# Minibinder mutations against Clavibacter glutaminase

Target, Clavibacter glutaminase (possibly a single domain): MTAPGTGDDDARAAAADLQELLRATVVELRSRRAPEEALAEVRAKRSFGPIKRQPAMVPVGRAWRLGVLLLSADGSLRRTGSITRAVEPTRSQGLDSGVEARKEARRQAVRAFEEGDAVDYDWEPIALDAESLARGSGPLSLRGRELRVQWGPNAHETRPLAAYLADRIEVLGMG

Starting minibinder: SADEVLRGLRHFRLSRFERSIIAEYLAVRRYRDRRRRRGRRDPAADADLERLERELIFILRSKIRAAGAAAAFARAAR

Backbone model:
């Protein structure tokens, strides 16, 4: 039995539910002193003269990594991209572009962060407004009013967001 | 063991995030092993490996659970 205007009403209710859920999650993570990770952007540097400059990682904040989600203390949410630890890389002569890209990211992290820092980059912001949630916002989607998260690459790898966050808090806080 | 978890994950399609966790686990483990061969300990690397392994276990269990439900549905349809 659905009320009139259910699509817009469901999305607005879900957006309010999301704000409350994220706020409660931040409180819980702080009470557990859960470890945060650094957020970085990889920024291309403009060339001045003939010397090409390497991209650099720029610190832009901190977040708790909750699987496919990065949650900041101010309530902002991002889709997790790639991670690296700021530890000295090994020498390599590999021709695999994926291996070389990861080694370059690690070098950038070593230059910009303290040794041992976990750094998240290539993340994407998640819009939290009702209209965005109705269309699907990053890994978030609605089933009626219910917030769900896509945690894996297959269509059936979705679950209620609240349950996912609860499990990820436990995984993160076990340390 | 982490090797058992990694072998299990080879049977599943992985997202970019999941592949990044595997790649980082292997990188940190290689770093830790290199230092140990030189008689050096790194408790921070050990802690990182423990956290990454817990994450990989969680991912594998989630994938097995999801696949089990799909398999049970397929058997019932026969």
């Amino acid at each position: 039995m659905t009320a009139p205007g259910t699509g817009d009403d469901d999305a607005r209710a879900a957006a309010a539910d999301l704000q409350e859920l994220l706020r409660a999650t931040v409180v819980e993570l702080r009470s557990r002193r859960a470890p945060e990770e650094a957020l970085a952007e990889v920024r291309a540097k403009r060339s001045f003269g003939p010397i090409k400059r390497q991209p650099a990682m720029v610190p832009v904040g901190r977040a708790w990594r909750l699987g496919v989600l990065l949650l900041s203390a101010d309530g902002s949410l991002r889709r997790t991209g790639s991670i690296t630890r700021a530890v000295e890389p090994t020498r390599s002569q590999g021709l695999d572009s994926g291996v070389e890209a990861r080694k370059e990211a690690r070098r950038q992290a070593v230059r910009a962060f303290e040794e041992g820092d976990a750094v998240d980059y290539d993340w994407e912001p998640i819009a939290l407004d009702a209209e965005s949630l109705a269309r699907g916002s990053g890994p978030l989607s609605l089933r009626g009013r219910e917030l769900r998260v896509q945690w894996g690459p297959n269509a059936h790898e979705t679950r209620p967001l609240a349950a996912y966050l609860a499990d990820r808090i436990e995984v993160l806080g076990m340390g | 063991s982490a090797d058992e978890v990694l072998r299990g994950l080879r049977h599943f399609r992985l997202s970019r995030f999941e592949r990044s966790i595997i790649a980082e686990y292997l990188a940190v483990r290689r770093y830790r092993d290199r230092r140990r061969r030189r008689g050096r300990r790194d408790p921070a690397a050990d802690a990182d490996l423990e956290r990454l392994e817990r994450e990989l276990i969680f991912i594998l269990r989630s994938k097995i659970r999801a696949a089990g439900a799909a398999a049970a549905f397929a058997r019932a349809a026969r």

All structures and binding outcomes below were computed, not measured.

## Design 1: p.Ser15Tyr/p.Glu55Leu

Binder loop residue Ser15 grazed target Pro153, while Glu55, in helix 3, formed salt bridges with target Arg65 and Arg168. Grafting p.Ser15Tyr/p.Glu55Leu onto the starting design, the first incumbent, was predicted to loosen its grip greatly. No reliable pose emerged. Leucine cannot pair with the arginines, a plausible cause, although the two mutations were not separated.

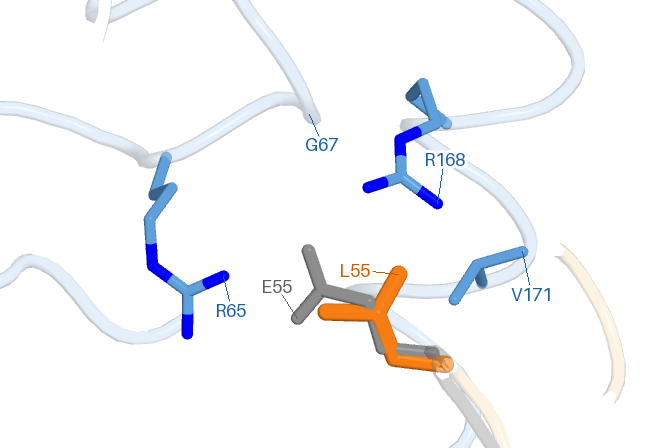
Close-up of p.Glu55Leu near target Arg65 and Arg168, with the old side chain gray, the new one orange and target residues blue. The close-ups each come from a single predicted structure, whose polar contacts are dashed; some don't hold up in repeat predictions, and the text doesn't count them.

## Design 2: p.Arg16Leu/p.Ala23Leu

In binder helix 2, Arg16 brushed target Asp122 and Ala23 lay against target Arg102. By the model's reckoning, p.Arg16Leu/p.Ala23Leu bound about as well as the incumbent, which was retained. Leu16 found no lasting partner, and Leu23 met the same arginine as the alanine had, so the added bulk apparently gained little.

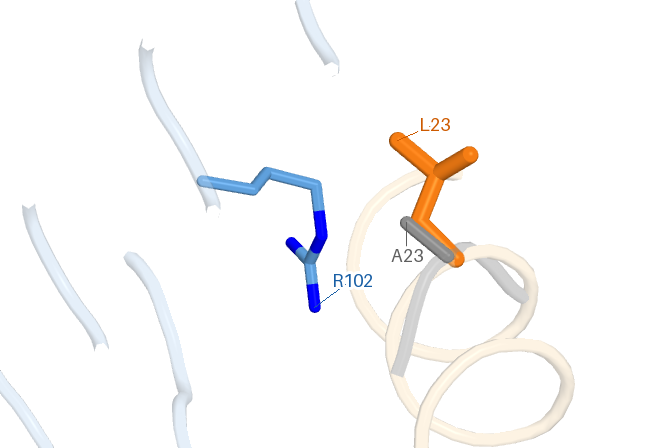
Close-up of p.Ala23Leu beside target Arg102.

## Design 3: p.Ala66Leu

Ala66, in binder helix 3, rested on target Trp151. The p.Ala66Leu variant was expected to bind far more weakly than the incumbent. It could not be placed with confidence, suggesting that a methyl group fitted against the indole ring where a larger side chain did not.

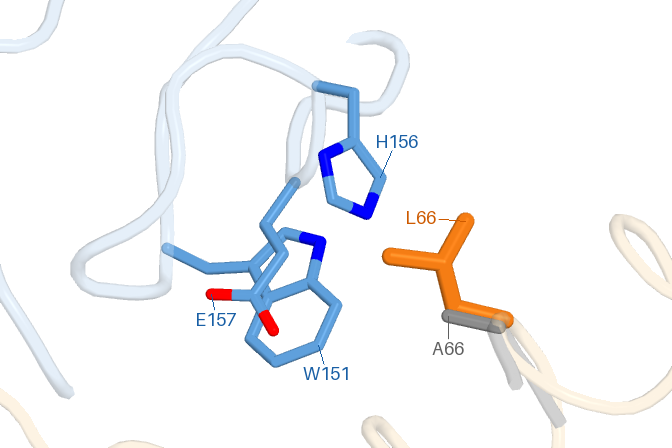
Close-up of p.Ala66Leu with target Trp151, His156 and Glu157.

## Design 4: p.Arg51Met

Arg51, in binder helix 3, sat near the like charge of target Arg85. With p.Arg51Met applied, predicted binding was sharply reduced, and no dependable pose remained. Removing a repulsion might have been expected to help, and the incumbent's contacts did not explain the loss.

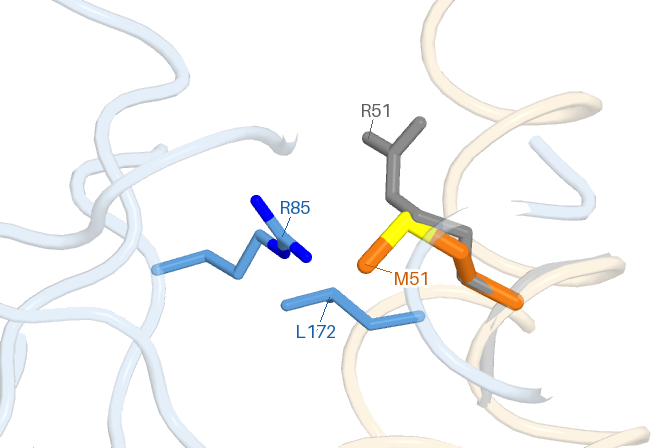
Close-up of p.Arg51Met near target Arg85 and Leu172.

## Design 5: p.Glu55Asp

Binder Glu55 bridged target Arg65 and Arg168 and also packed against the latter. The p.Glu55Asp mutation left modelled affinity much lower, with the binder's position unresolved. Aspartate keeps the charge but is one methylene shorter, so reach probably mattered as well as charge.

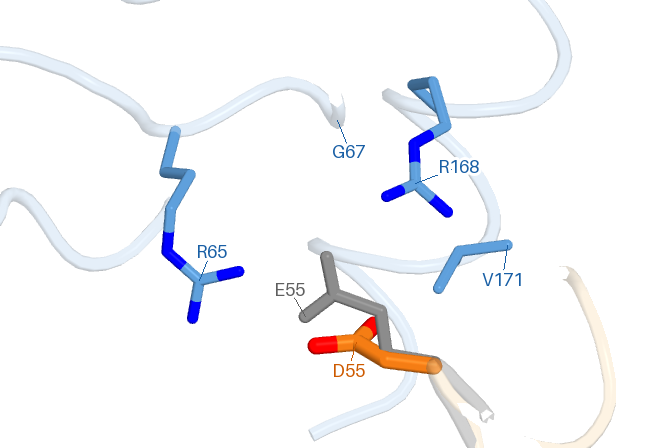
Close-up of p.Glu55Asp with target Arg65, Arg168 and Val171.

## Design 6: p.Arg54His/p.Glu55Met

Binder Arg54 made only glancing contact with target Val171 and Gly175, next to the salt bridges of binder Glu55. Applied to the incumbent, p.Arg54His/p.Glu55Met was predicted to be highly detrimental to binding. The complex had no convincing arrangement. Methionine offers length without a carboxylate, which may explain the result, though His54 could have contributed.

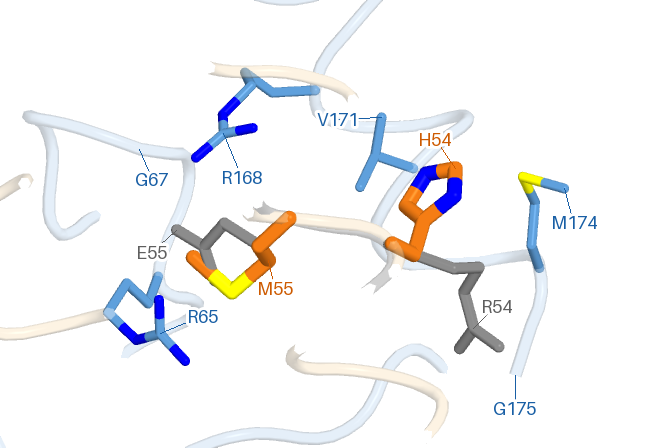
Close-up of p.Arg54His/p.Glu55Met with target Arg65, Arg168, Val171 and Gly175.

## Design 7: p.Ser15Leu/p.Phe17Ile

Binder Ser15 lay at the edge of target Pro153, and Phe17, in helix 2, covered target Gly67, Val68 and Thr80. Grafting on p.Ser15Leu/p.Phe17Ile improved the computed grip, and this design became the incumbent.

Leu15 packed against target Gly152 and Pro153. Ile17 contacted target Arg65, Thr80, Ser82 and Ile83, and its backbone hydrogen-bonded to that of Gly81. Binder Arg16 and Ser20 gained packing on target Gly81 and Ser82, respectively. In exchange, binder Arg13 lost its hydrogen bond to the target Pro153 backbone, and binder Ser62 and Lys63 left target Trp151. Leucine offers proline more nonpolar surface than serine does, and the smaller isoleucine may have let helix 2 settle against the target strand. Neither mutation could be credited alone.

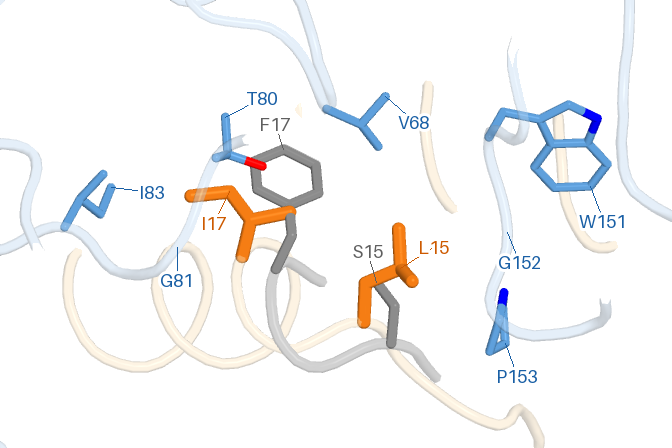
Close-up of p.Ser15Leu/p.Phe17Ile with target Thr80, Gly81, Ile83, Gly152 and Pro153.

## Design 8: p.Glu24Met/p.Leu52Glu

Glu24, in binder helix 2, packed on target Ile83 and Thr84, hydrogen-bonded to the Arg85 backbone and paired with Arg106. Binder Leu52 only skimmed target Arg85. The model rated p.Glu24Met/p.Leu52Glu a far weaker binder than the incumbent and settled on no pose. Loss of the carboxylate at position 24 was a likely cause, but a new charge in helix 3 may also have been disruptive.

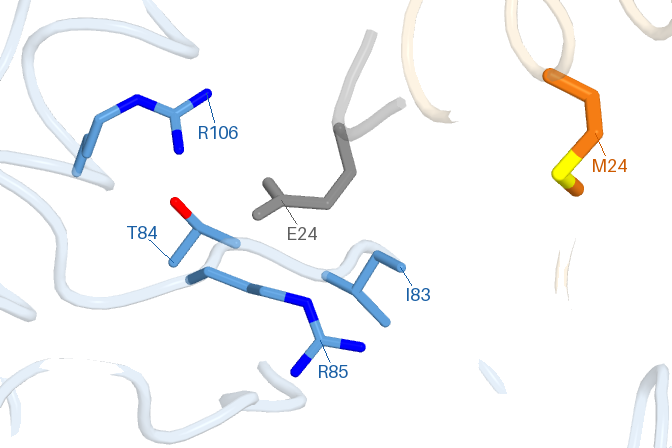
Close-up of p.Glu24Met with target Ile83, Thr84, Arg85 and Arg106.

## Design 9: p.Glu24Val

Binder Glu24, which linked the target's Ile83–Arg85 strand to its Arg106, was next changed alone. The p.Glu24Val variant was expected to bind much more weakly than the incumbent. Its placement was unreliable. Short, nonpolar valine can supply neither a salt bridge nor a side-chain hydrogen bond, which pointed to a need for those interactions.

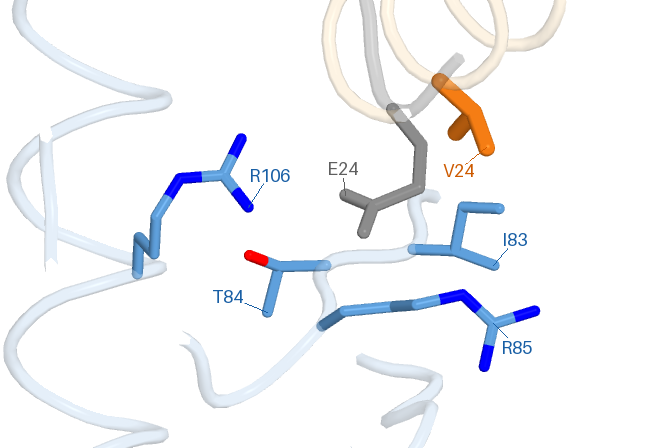
Close-up of p.Glu24Val near target Thr84, Arg85 and Arg106.

## Design 10: p.Ser20Asp

Ser20, in binder helix 2, touched target Ser82 and hydrogen-bonded to the backbone of target Ile83. With p.Ser20Asp applied, predicted binding was enhanced, and the mutation joined Leu15 and Ile17 in the incumbent.

Asp20 kept both interactions, packed on target Ile83 and added a salt bridge with target Arg102. A short acid apparently preserved the fit while answering a nearby positive charge. Elsewhere, binder Arg51 reached target Pro35, and binder Arg54 hydrogen-bonded to the backbone of target Val171 and Leu172. Binder Ile17 gave up its contacts with target Gly81 and Ser82, and binder Glu24 lost its backbone hydrogen bond to target Arg85.

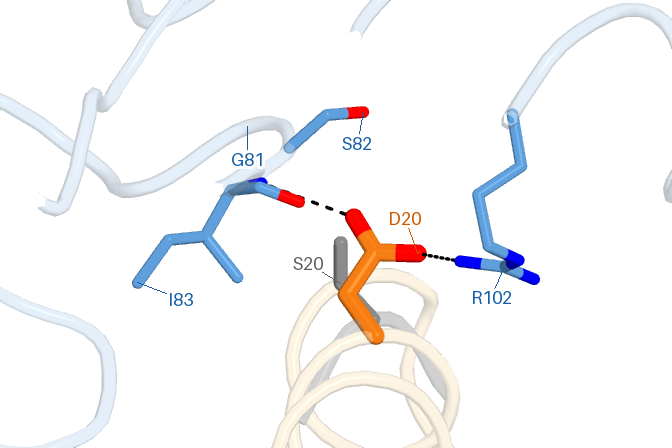
Close-up of p.Ser20Asp with target Ser82, Ile83 and Arg102.

## Design 11: p.Asp20Glu/p.Arg51Gln

Binder Asp20 joined the target's Ile83 backbone to its Arg102. Binder Arg51 now packed on target Pro35 and Leu172 and hydrogen-bonded to the latter's backbone. Together, p.Asp20Glu/p.Arg51Gln left computed affinity far lower and yielded no credible pose. Glutamate may have been too long for its site, or glutamine a poor substitute for the longer, charged arginine; the pair could not distinguish these explanations.

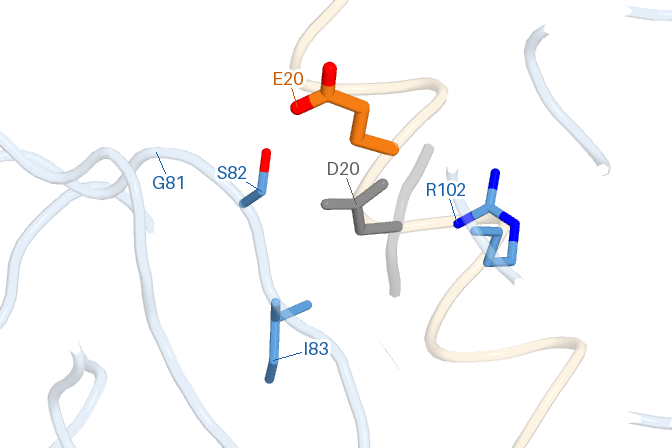
Close-up of p.Asp20Glu with target Ser82, Ile83 and Arg102.

## Design 12: p.Glu18Gln/p.Glu24Met

Binder Glu18 made marginal contact with target Trp151, whereas binder Glu24 now packed on target Thr84 and formed salt bridges with Arg85 and Arg106. The p.Glu18Gln/p.Glu24Met pair was predicted to be severely detrimental to binding. The binder's location was indeterminate. Gln18 was not tested alone, but the result matched the earlier variants lacking an acid at position 24.

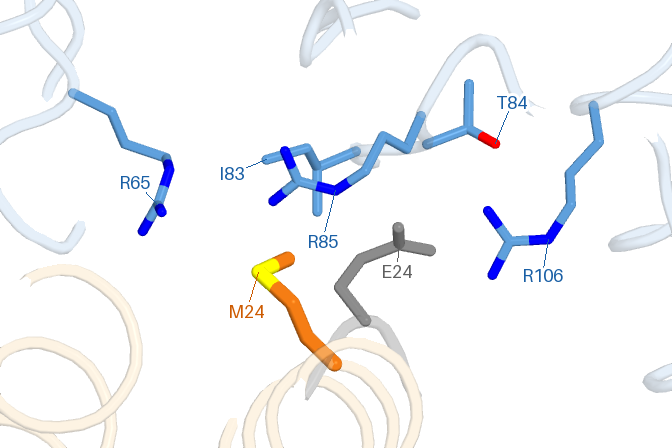
Close-up of p.Glu24Met beside target Thr84, Arg85 and Arg106.

## Design 13: p.Ala66Asp

Binder Ala66 still lay on target Trp151. Grafting p.Ala66Asp onto the incumbent greatly loosened its predicted grip. The binder adopted a different pose, in which Asp66 had no stable partner. A carboxylate is costly to bury against an aromatic ring, and together with the leucine result this suggested that the site preferred something both small and nonpolar.

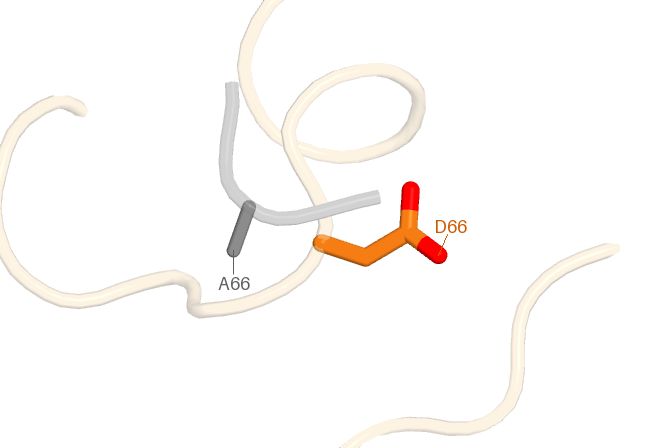
Close-up of p.Ala66Asp, with no target residue near enough to be drawn.

## Design 14: p.Ala44Arg

Ala44, in binder helix 3, had no persistent contact with the target. By the model's reckoning, p.Ala44Arg was about as good a binder as the incumbent, and it was not carried forward. Arg44 nevertheless hydrogen-bonded to the backbone of target Glu115, packed on Gly116 and formed a salt bridge with Asp117. Such peripheral contacts may only have repaid the cost of desolvating and ordering a flexible side chain.

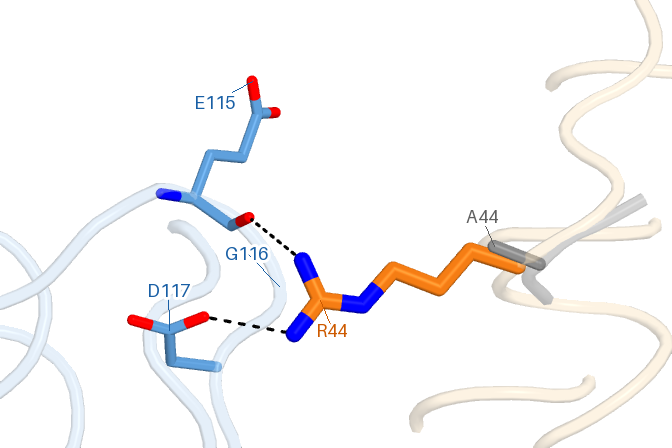
Close-up of p.Ala44Arg with target Glu115, Gly116 and Asp117.

## Design 15: p.Arg51Tyr/p.Ala66Asp

Binder Arg51 engaged target Pro35 and Leu172, and binder Ala66 abutted target Trp151. The p.Arg51Tyr/p.Ala66Asp variant was expected to bind more weakly than the incumbent. The pose changed, placing Tyr51 on target Trp151, Gly152 and Pro153 and leaving Asp66 unpartnered. The predicted loss was milder than with Asp66 alone, perhaps because tyrosine provided alternative packing against those rings.

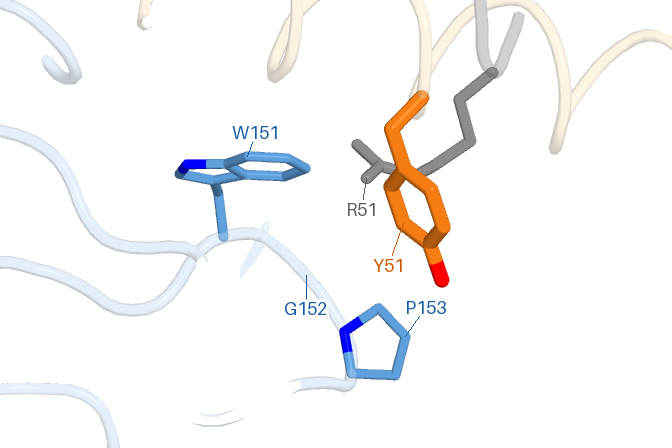
Close-up of p.Arg51Tyr with target Trp151, Gly152 and Pro153.

## Design 16: p.Glu55Tyr

Binder Glu55 retained its salt bridges with target Arg65 and Arg168 and packed on Val171. With p.Glu55Tyr applied, modelled binding was drastically reduced, and no trustworthy pose was obtained. An aromatic ring can stack on arginine, but it apparently could not replace a carboxylate shared between two of them.

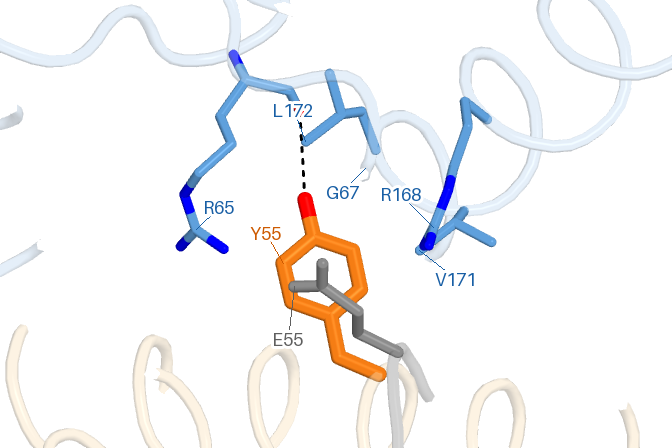
Close-up of p.Glu55Tyr with target Arg65, Arg168 and Val171.

## What the predictions favored

The best overall was design 10, carrying p.Ser15Leu/p.Phe17Ile/p.Ser20Asp. Its interface was modelled with confidence, and it was predicted to bind far better than the starting design.

Final sequence: SADEVLRGLRHFRLLRIERDIIAEYLAVRRYRDRRRRRGRRDPAADADLERLERELIFILRSKIRAAGAAAAFARAAR

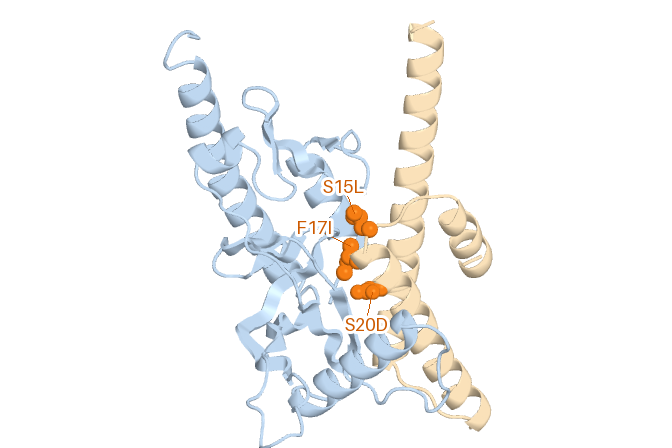
The whole final complex, with the target pale blue, the binder pale orange and side chains differing from the start as orange spheres.

The predictions favored binder acids of suitable length facing the target's arginines: Asp20 at Arg102, Glu24 at Arg85 and Arg106, and Glu55 at Arg65 and Arg168. Binder Asp48 also paired with target Arg85 but was never varied.

Nonpolar packing complemented these charges. Binder Leu15 on target Gly152 and Pro153 and binder Ile17 on target Arg65, Thr80 and Ile83 were favored as a pair, and alanine was preferred at binder position 66 against target Trp151. Binder Phe58, untested, covered target Asp167, Arg168 and Val171, while binder Arg51 and Arg54 hydrogen-bonded to the target backbone around Leu172.

The predictions argued against removing the acid at binder position 24 or 55, shortening Glu55, replacing Arg51, or putting bulk or charge at position 66. Leucines at positions 16 and 23, or an extra salt bridge from position 44, brought no predicted gain.